# Shaping a nanobody against a putative ankyrin-like protein

This site on a putative ankyrin-like protein mixes aromatic and aliphatic side chains with arginines, acids and amides. A binder has to cover the oily surfaces while finding partners for the polar groups it takes out of water.

Target sequence: MTDGLSNEVIAGTFDLARQGRLGPLGEMLDAGVPVDVRNPRGDTLLIIAAYAEQTDVVADLIARGADKDAVNANGQTAVSCAVFRRNEPLLRMLLAAGADQDAGAHTAREVADQFQLTEMRAVLDSY

Starting nanobody: QVQLQESGGGLVQAGGSLRLSCAASGNSISDYTMGWYRQAPGKEREFVAGINDKGLTNYADSVKGRFTISRDNAKNTVYLQMNSLKPEDTAVYYCAVINFPPDSDDDPIVYWGQGTQVTVSS

Modelled complex:
Amino acid sequence: MTDGLSNEVIAGTFDLARQGRLGPLGEMLDAGVPVDVRNPRGDTLLIIAAYAEQTDVVADLIARGADKDAVNANGQTAVSCAVFRRNEPLLRMLLAAGADQDAGAHTAREVADQFQLTEMRAVLDSY
Amino acid sequence: QVQLQESGGGLVQAGGSLRLSCAASGNSISDYTMGWYRQAPGKEREFVAGINDKGLTNYADSVKGRFTISRDNAKNTVYLQMNSLKPEDTAVYYCAVINFPPDSDDDPIVYWGQGTQVTVSS
């Protein structure tokens, strides 16, 4: 399985996460794609799913033990992506699961302040 | 690469209205968060209004109720309708792309237009 894990399989797995294809994504993970696999820019499936606002995929990845605090090459985390997308349910899911809102070079608080996302900042402050 | 050109600025009496336009070229703006910022002489550039790809808007407290941001993705254009203008609204107004996607070769960045002057006389 790992010996057959090509760049194309990895890229396809990221596409499934972005598209919210929960069933096919689960099949790839069950077949041996690591839950914390990285694309060339350092993203994890969790980061991509959070930005794409695929809440069911995020929940499944968390249940599978995904690293909630992973930071990509641009300093982004799943939490900071949820803040930028202004997705309160997703943000609350990540924080309730124990994600560190201070992780990354673009922290969730900095994103909320920079773009005056005051309702997102209020959610962050409540945790 | 996105290039932004603002228009619609000028001189207006207090209480008047102006509509700014921001025409984008090079790439579609439909997937981007777009914003307006302004800079008065001797002051730091400040946020005015934003609109994301879902159409959700946000405003600085100083302009809430008076300014409206909108977008027309078919025309690749963002607008700022400014009503009930005050002398303290006098500034150069800049359109911006606010870019934060992962899975990108670029850093999260803000692209700026060249700016358009708005002058509100009392």
């Amino acid at each position: 399985m790992t010996d057959g894990l090509s760049n194309e399989v990895i890229a396809g797995t990221f596409d499934l996460a972005r598209q919210g294809r929960l069933g096919p994504l689960g099949e790839m993970l069950d077949a041996g794609v690591p839950v914390d696999v990285r694309n060339p820019r350092g993203d994890t499936l969790l980061i991509i799913a959070a930005y794409a606002e695929q809440t069911d995929v995020v929940a499944d990845l968390i249940a599978r033990g995904a690293d909630k605090d992973a930071v990509n090459a641009n300093g982004q985390t799943a939490v900071s992506c949820a803040v930028f997308r202004r997705n309160e349910p997703l943000l609350r899911m990540l924080l309730a699961a124990g994600a560190d809102q201070d992780a990354g070079a673009h922290t969730a608080r900095e994103v909320a302040d920079q773009f005056q996302l005051t309702e997102m900042r209020a959610v962050l402050d409540s945790y | 690469q996105v290039q932004l050109q603002e228009s619609g600025g000028g001189l207006v009496q207090a209480g008047g209205s102006l509509r700014l336009s921001c025409a984008a070229s090079g790439n579609s703006i439909s997937d981007y968060t777009m914003g307006w910022y302004r800079q008065a002489p001797g002051k730091e550039r400040e946020f005015v209004a934003g609109i994301n790809d879902k159409g959700l808007t946000n405003y600085a407290d100083s302009v809430k109720g008076r300014f409206t941001i909108s977008r027309d993705n078919a025309k690749n254009t963002v607008y700022l309708q400014m009503n009930s203008l005050k002398p303290e609204d006098t500034a150069v107004y800049y359109c911006a792309v606010i870019n934060f996607p992962p899975d990108s070769d670029d850093d999260p960045i803000v692209y700026w237009g060249q700016g358009t002057q708005v002058t509100v006389s009392s």

All structures and binding outcomes here come from computation, and none from measurement. Numbering is sequential along each chain and follows no antibody scheme. Residues belong to the binder unless marked as the target's. Each step is compared with the template, the best design so far.

## Step 1: D53E, N58Y, F100W

Problem: What happens when D53E, N58Y and F100W enlarge side chains in CDR2 and CDR3?

Solution: Predicted binding is much weaker. In the template, Asp53 forms a salt bridge with target Arg85, Asn58 hydrogen-bonds to the target backbone, and Phe100 sits among target Gln76, Ser80, Phe84, His106 and Val111. Extra bulk may not fit, but the variant cannot be placed reliably.

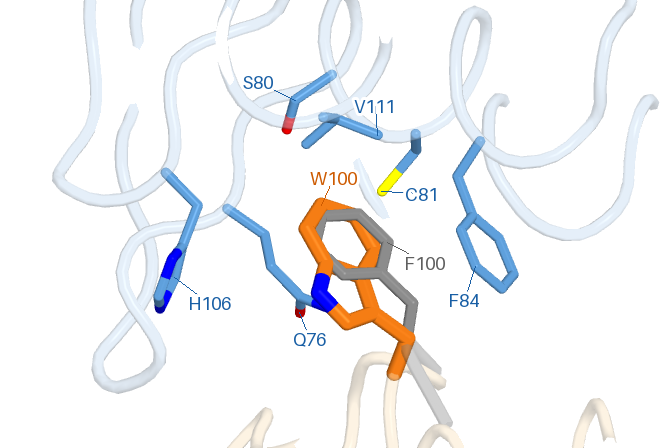
F100W, with the old side chain gray, the new one orange, and target residues including Gln76, Phe84 and His106 blue. Each close-up shows one of several predicted models, with close polar atoms joined by dashes; only those that persist from model to model count as bonds in the text.

## Step 2: N58D, F100L, D103E

Problem: How do N58D, F100L and D103E fare together?

Solution: They are expected to hurt greatly, and the binding geometry becomes uncertain. Asp103 had paired with target Arg18 and Arg41. Glutamate keeps the charge but changes the reach, leucine lacks Phe100's ring, and Asp58 loses a hydrogen-bond donor. Any of these could matter.

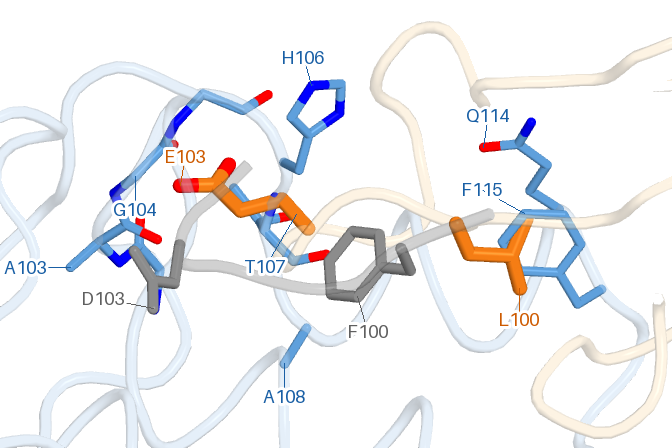
F100L and D103E, laid onto the earlier pose, with target His106, Gln114 and Phe115.

## Step 3: N58R, I98E, S104D

Problem: What follows from adding charges through N58R, I98E and S104D?

Solution: The set is computed to be very unfavorable, with no dependable pose. Ile98 had rested against target Phe84 and Phe115, where burying an acid is probably costly. Arg58 also replaces a backbone-binding amide, whereas Ser104 had only grazed the target.

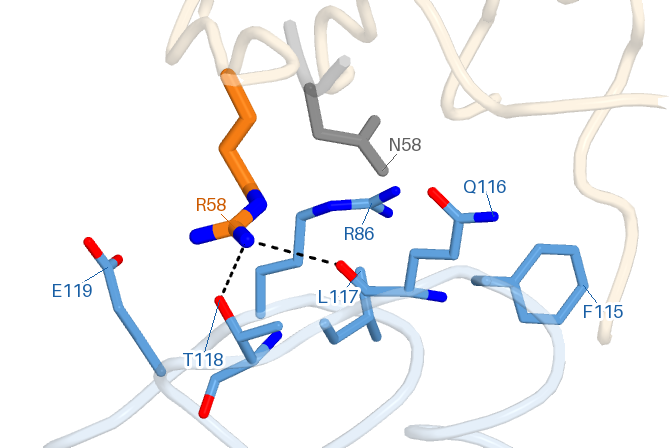
N58R with target Arg86, Phe115 and Gln116.

## Step 4: N58S, P108R

Problem: Do N58S and P108R help or hurt?

Solution: They are predicted to weaken binding greatly. Ser58 keeps the hydrogen bond to the backbone of target Phe115 but merely touches target Gln116. Pro108 had lain against target Asn74, Gln76 and His106, while Arg108 finds no lasting partner. Losing proline may also loosen CDR3.

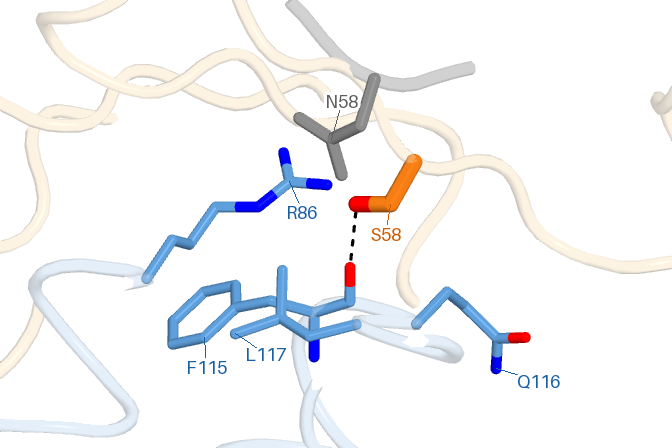
N58S beside target Phe115, Gln116 and Leu117.

## Step 5: D105E

Problem: What does lengthening a CDR3 acid through D105E do?

Solution: Predicted binding is stronger, and this becomes the template. Asp105 formed a salt bridge with target Arg41, which Glu105 only brushes, so the contacts do not explain the gain.

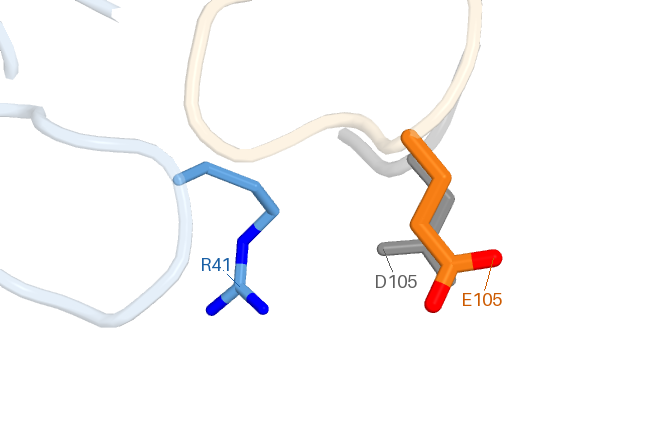
D105E with target Arg41.

## Step 6: L56F, P102S, D106W

Problem: How does the template respond to L56F, P102S and D106W?

Solution: The variant is predicted to bind far more weakly, and its placement is unclear. Pro102 had nestled against target Ile47, Ile48, Tyr51 and Cys81, a nonpolar patch that probably suits serine poorly. The new rings might also disturb backbone hydrogen bonds from Leu56 to target Arg86 and from Asp106 to target Asn74.

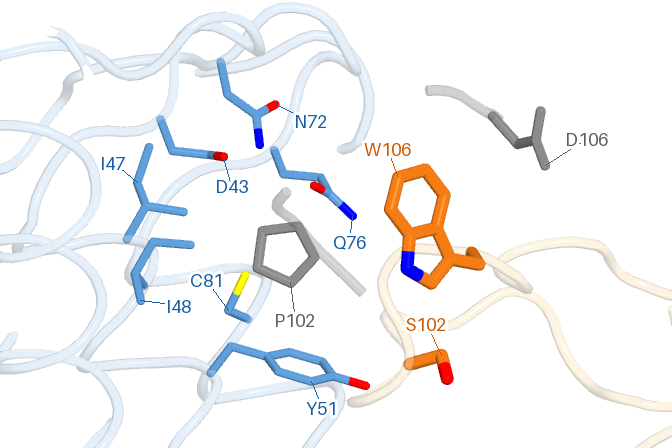
P102S and D106W, laid onto the earlier pose, with target Ile47, Ile48 and Tyr51.

## Step 7: K54G, T57S, P108D

Problem: What is the effect of K54G, T57S and P108D?

Solution: Predicted binding is far weaker, and no trustworthy pose emerges. Glycine cannot reproduce Lys54's salt bridge with target Glu53. Thr57's backbone bond to target Arg86 and Pro108's contact with target Asn74 and His106 may suffer too.

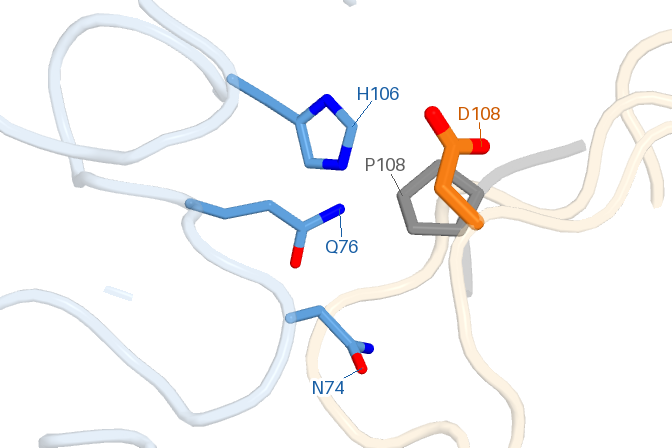
P108D with target Asn74, Gln76 and His106.

## Step 8: N58S, P101I, D107N

Problem: What comes of combining N58S, P101I and D107N?

Solution: Predicted binding is much stronger, and all three enter the template. Ser58 behaves as in step 4, hinting that Arg108 was the trouble there. Ile101 takes over proline's contact with target Tyr51, and position 107 still skims target Asn74.

Elsewhere, Thr33 meets target Phe84 and framework Phe47 meets target Phe115, while Leu56 and Asp106 lose their backbone bonds and Pro102 leaves target Cys81. The loops may settle better against the aromatic rings, but no replacement is isolated.

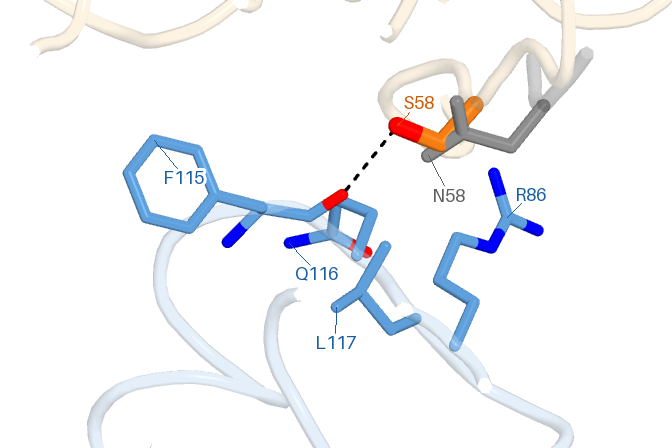
N58S with target Arg86, Phe115 and Gln116.

## Step 9: D103V, D106L

Problem: What if D103V and D106L turn CDR3 acids into hydrophobic residues?

Solution: The pair is expected to hurt badly, leaving the pose unresolved. Asp103, though close to target Asp43, had a salt bridge with target Arg18 and a hydrogen bond to target Asn39. Valine's side chain can make neither. Asp106 had little contact, so position 103 is the likelier cause.

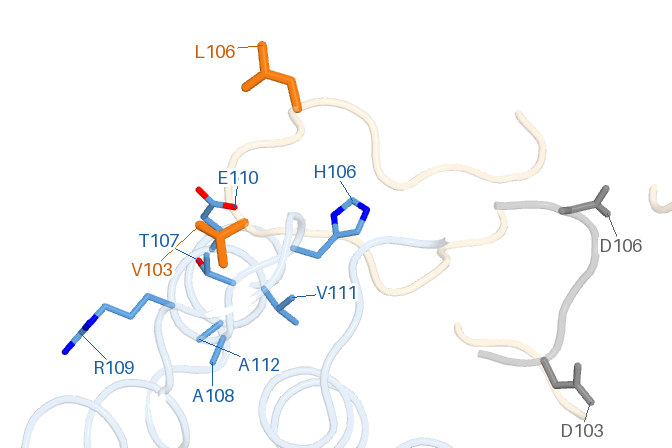
D103V and D106L, laid onto the earlier pose, with target His106 through Ala112.

## Step 10: F100L

Problem: How does F100L fare alone?

Solution: It is computed to be strongly unfavorable. Phe100 touched target Gln76, Ser80, Cys81, Phe84, His106 and Val111. Leu100 retains only target Phe84, the backbone bond to target Gln76 disappears, and the binder shifts. This pocket appears to need the ring's size and flat shape as well as its hydrophobicity.

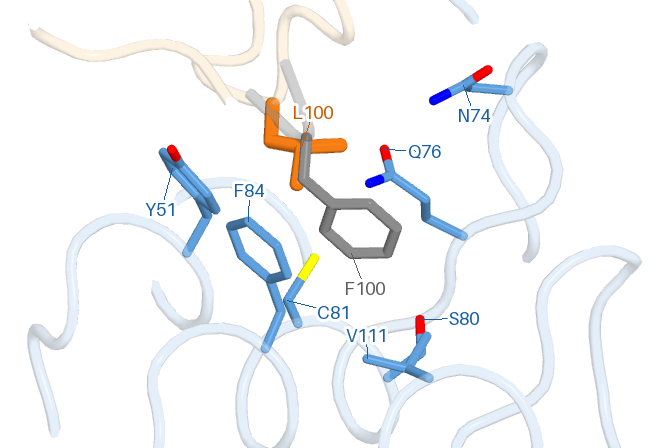
F100L among target Gln76, Ser80, Cys81, Phe84 and Val111.

## Step 11: I98E, S104T, N107V

Problem: Where do I98E, S104T and N107V lead?

Solution: The variant is predicted to bind much more weakly. Glu98 still meets target Phe115 but loses target Phe84, while positions 104 and 107 stay peripheral. Despite small gains elsewhere in CDR3, Lys54 and Thr57 lose hydrogen bonds, and Lys54 lies near the like charge of target Arg85. As in step 3, an acid against aromatic rings is a plausible cause.

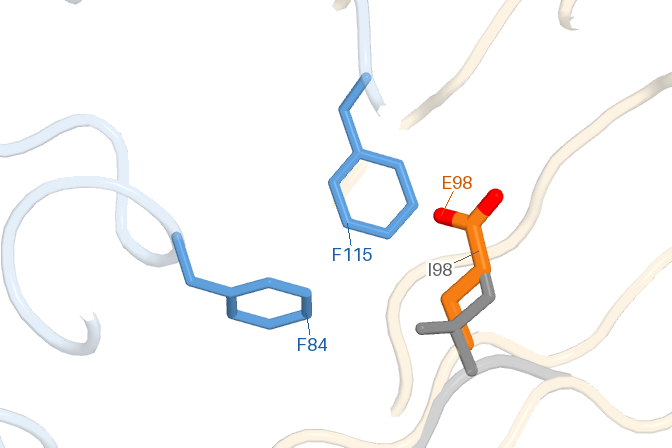
I98E with target Phe84 and Phe115.

## Step 12: S58N, E105D

Problem: What happens when S58N and E105D restore the starting residues?

Solution: Predicted binding is about the same, so the template keeps Ser58 and Glu105. Asn58 regains its bond to the backbone of target Gln116, and Asp105 its salt bridge with target Arg41. These bonds may only repay the cost of shedding water, or the replacements may offset each other.

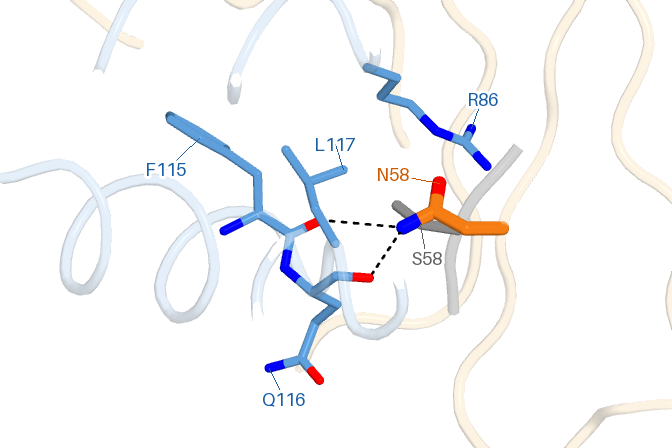
S58N with target Arg86, Phe115 and Gln116.

## Step 13: I109M, V110F

Problem: What do I109M and V110F do at the end of CDR3?

Solution: They are predicted to strengthen binding, and both join the template. Neither Ile109 nor Val110 touched the target consistently, whereas Met109 and Phe110 both lie against target Phe115. Longer nonpolar side chains probably cover more of that ring, though their separate shares are unknown.

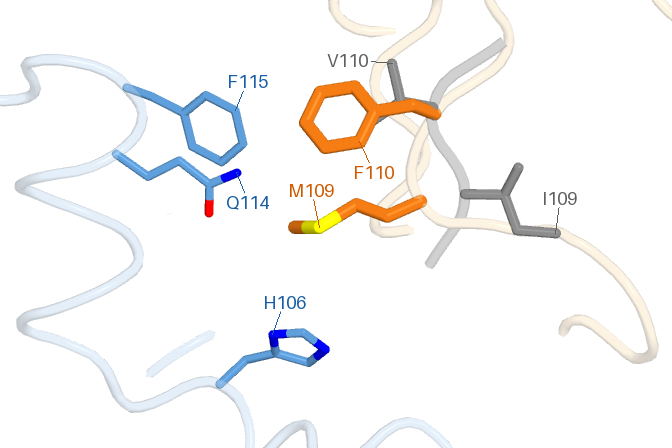
I109M and V110F with target His106, Gln114 and Phe115.

## Step 14: I98L, F100L, I101V

Problem: How do the hydrophobic exchanges I98L, F100L and I101V turn out?

Solution: Predicted binding is much weaker. Leu98 and Val101 keep their predecessors' partners. Leu100 holds the backbone bond to target Gln76, but its packing again shrinks to target Phe84. Given step 10, the missing ring is the likeliest cause.

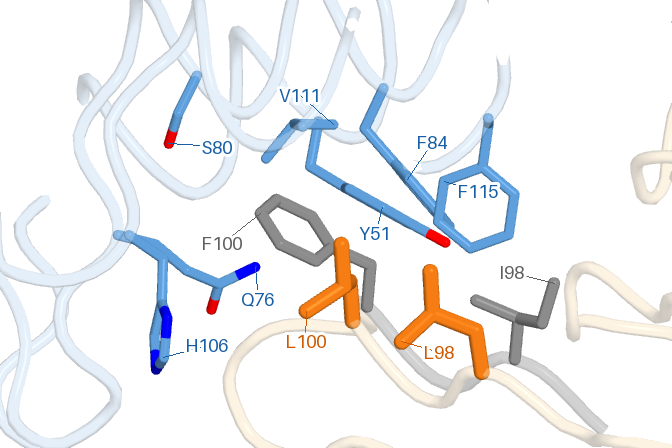
F100L and I98L with target Gln76, Phe84 and Phe115.

## Step 15: T33K, K54H

Problem: What results from T33K in CDR1 and K54H in CDR2?

Solution: The pair is computed to be very unfavorable, and the modelled arrangement is unreliable. Lys33 brings a long, charged chain where threonine touched target Phe84. Histidine, shorter and mostly neutral, probably replaces Lys54 poorly opposite target Glu53.

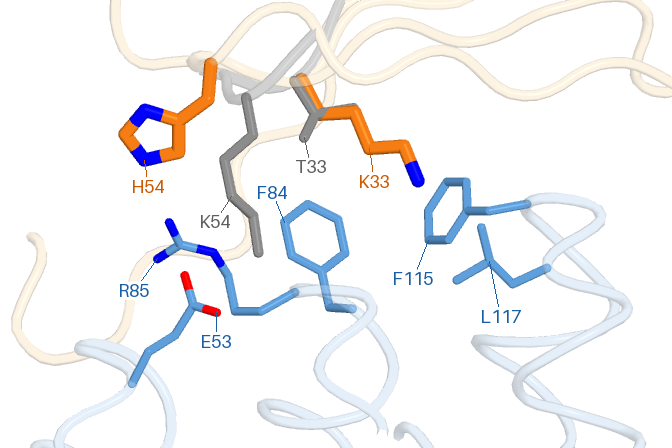
K54H and T33K with target Glu53, Phe84 and Arg85.

## Step 16: T33R, D53F, D103Y

Problem: How do T33R, D53F and D103Y affect the template?

Solution: They are predicted to weaken binding sharply, with no credible pose. Aromatic rings replace the acids that paired with target Arg85, Arg18 and Arg41, and Arg33 may crowd target Phe84. Lost charge pairing and added bulk could both contribute.

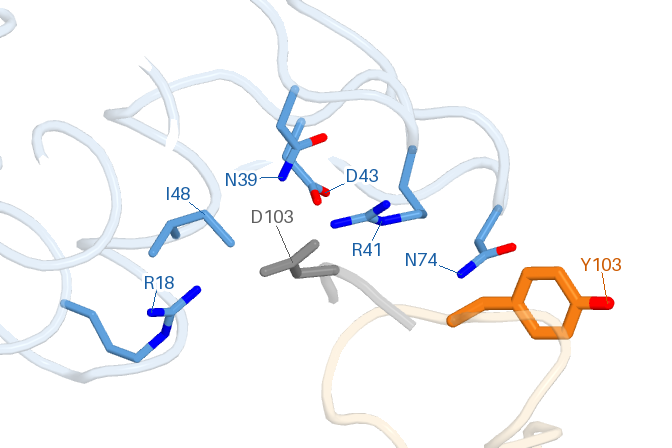
D103Y, laid onto the earlier pose, with target Arg18, Asn39, Arg41 and Asp43.

## The resulting design

The best design comes from step 13 and carries N58S, P101I, D105E, D107N, I109M and V110F. It is predicted to bind far more tightly than the start, and its interface is modelled with confidence.

Final sequence: QVQLQESGGGLVQAGGSLRLSCAASGNSISDYTMGWYRQAPGKEREFVAGINDKGLTSYADSVKGRFTISRDNAKNTVYLQMNSLKPEDTAVYYCAVINFIPDSEDNPMFYWGQGTQVTVSS

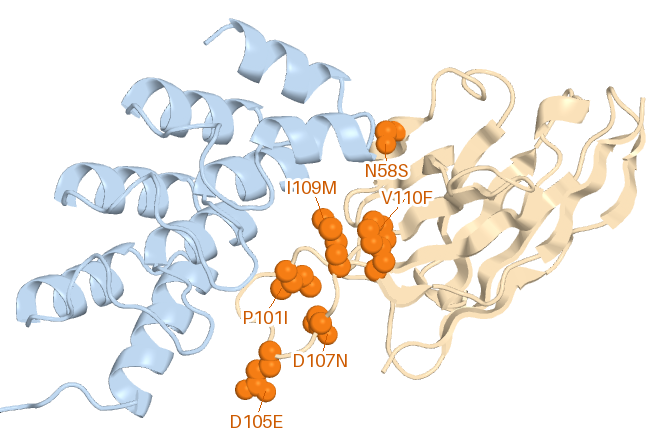
The whole final complex, with the target pale blue, the binder pale orange and side chains that differ from the start as orange spheres.

## What this target wants

The predictions favor a nonpolar CDR3 core. The clearest case is phenylalanine at 100, in the pocket beside target Phe84. Around it, Ile101 and Pro102 cover target Tyr51, while Ile98, Met109, Phe110 and framework Phe47 gather around target Phe115.

They also favor matched charges: Asp53 for target Arg85, Lys54 for target Glu53, and Asp103 for target Arg18 and Arg41. Compact residues seem to suit positions 33 and 58. These preferences rest on grouped replacements and are less certain, and the gain from Glu105 shows that a modelled salt bridge is not always worth keeping.

The predictions argue against leucine at 100 and, more tentatively, against an acid at 98, long basic residues at 33, removing the matched charges, or putting polar side chains in place of Pro102 and Pro108.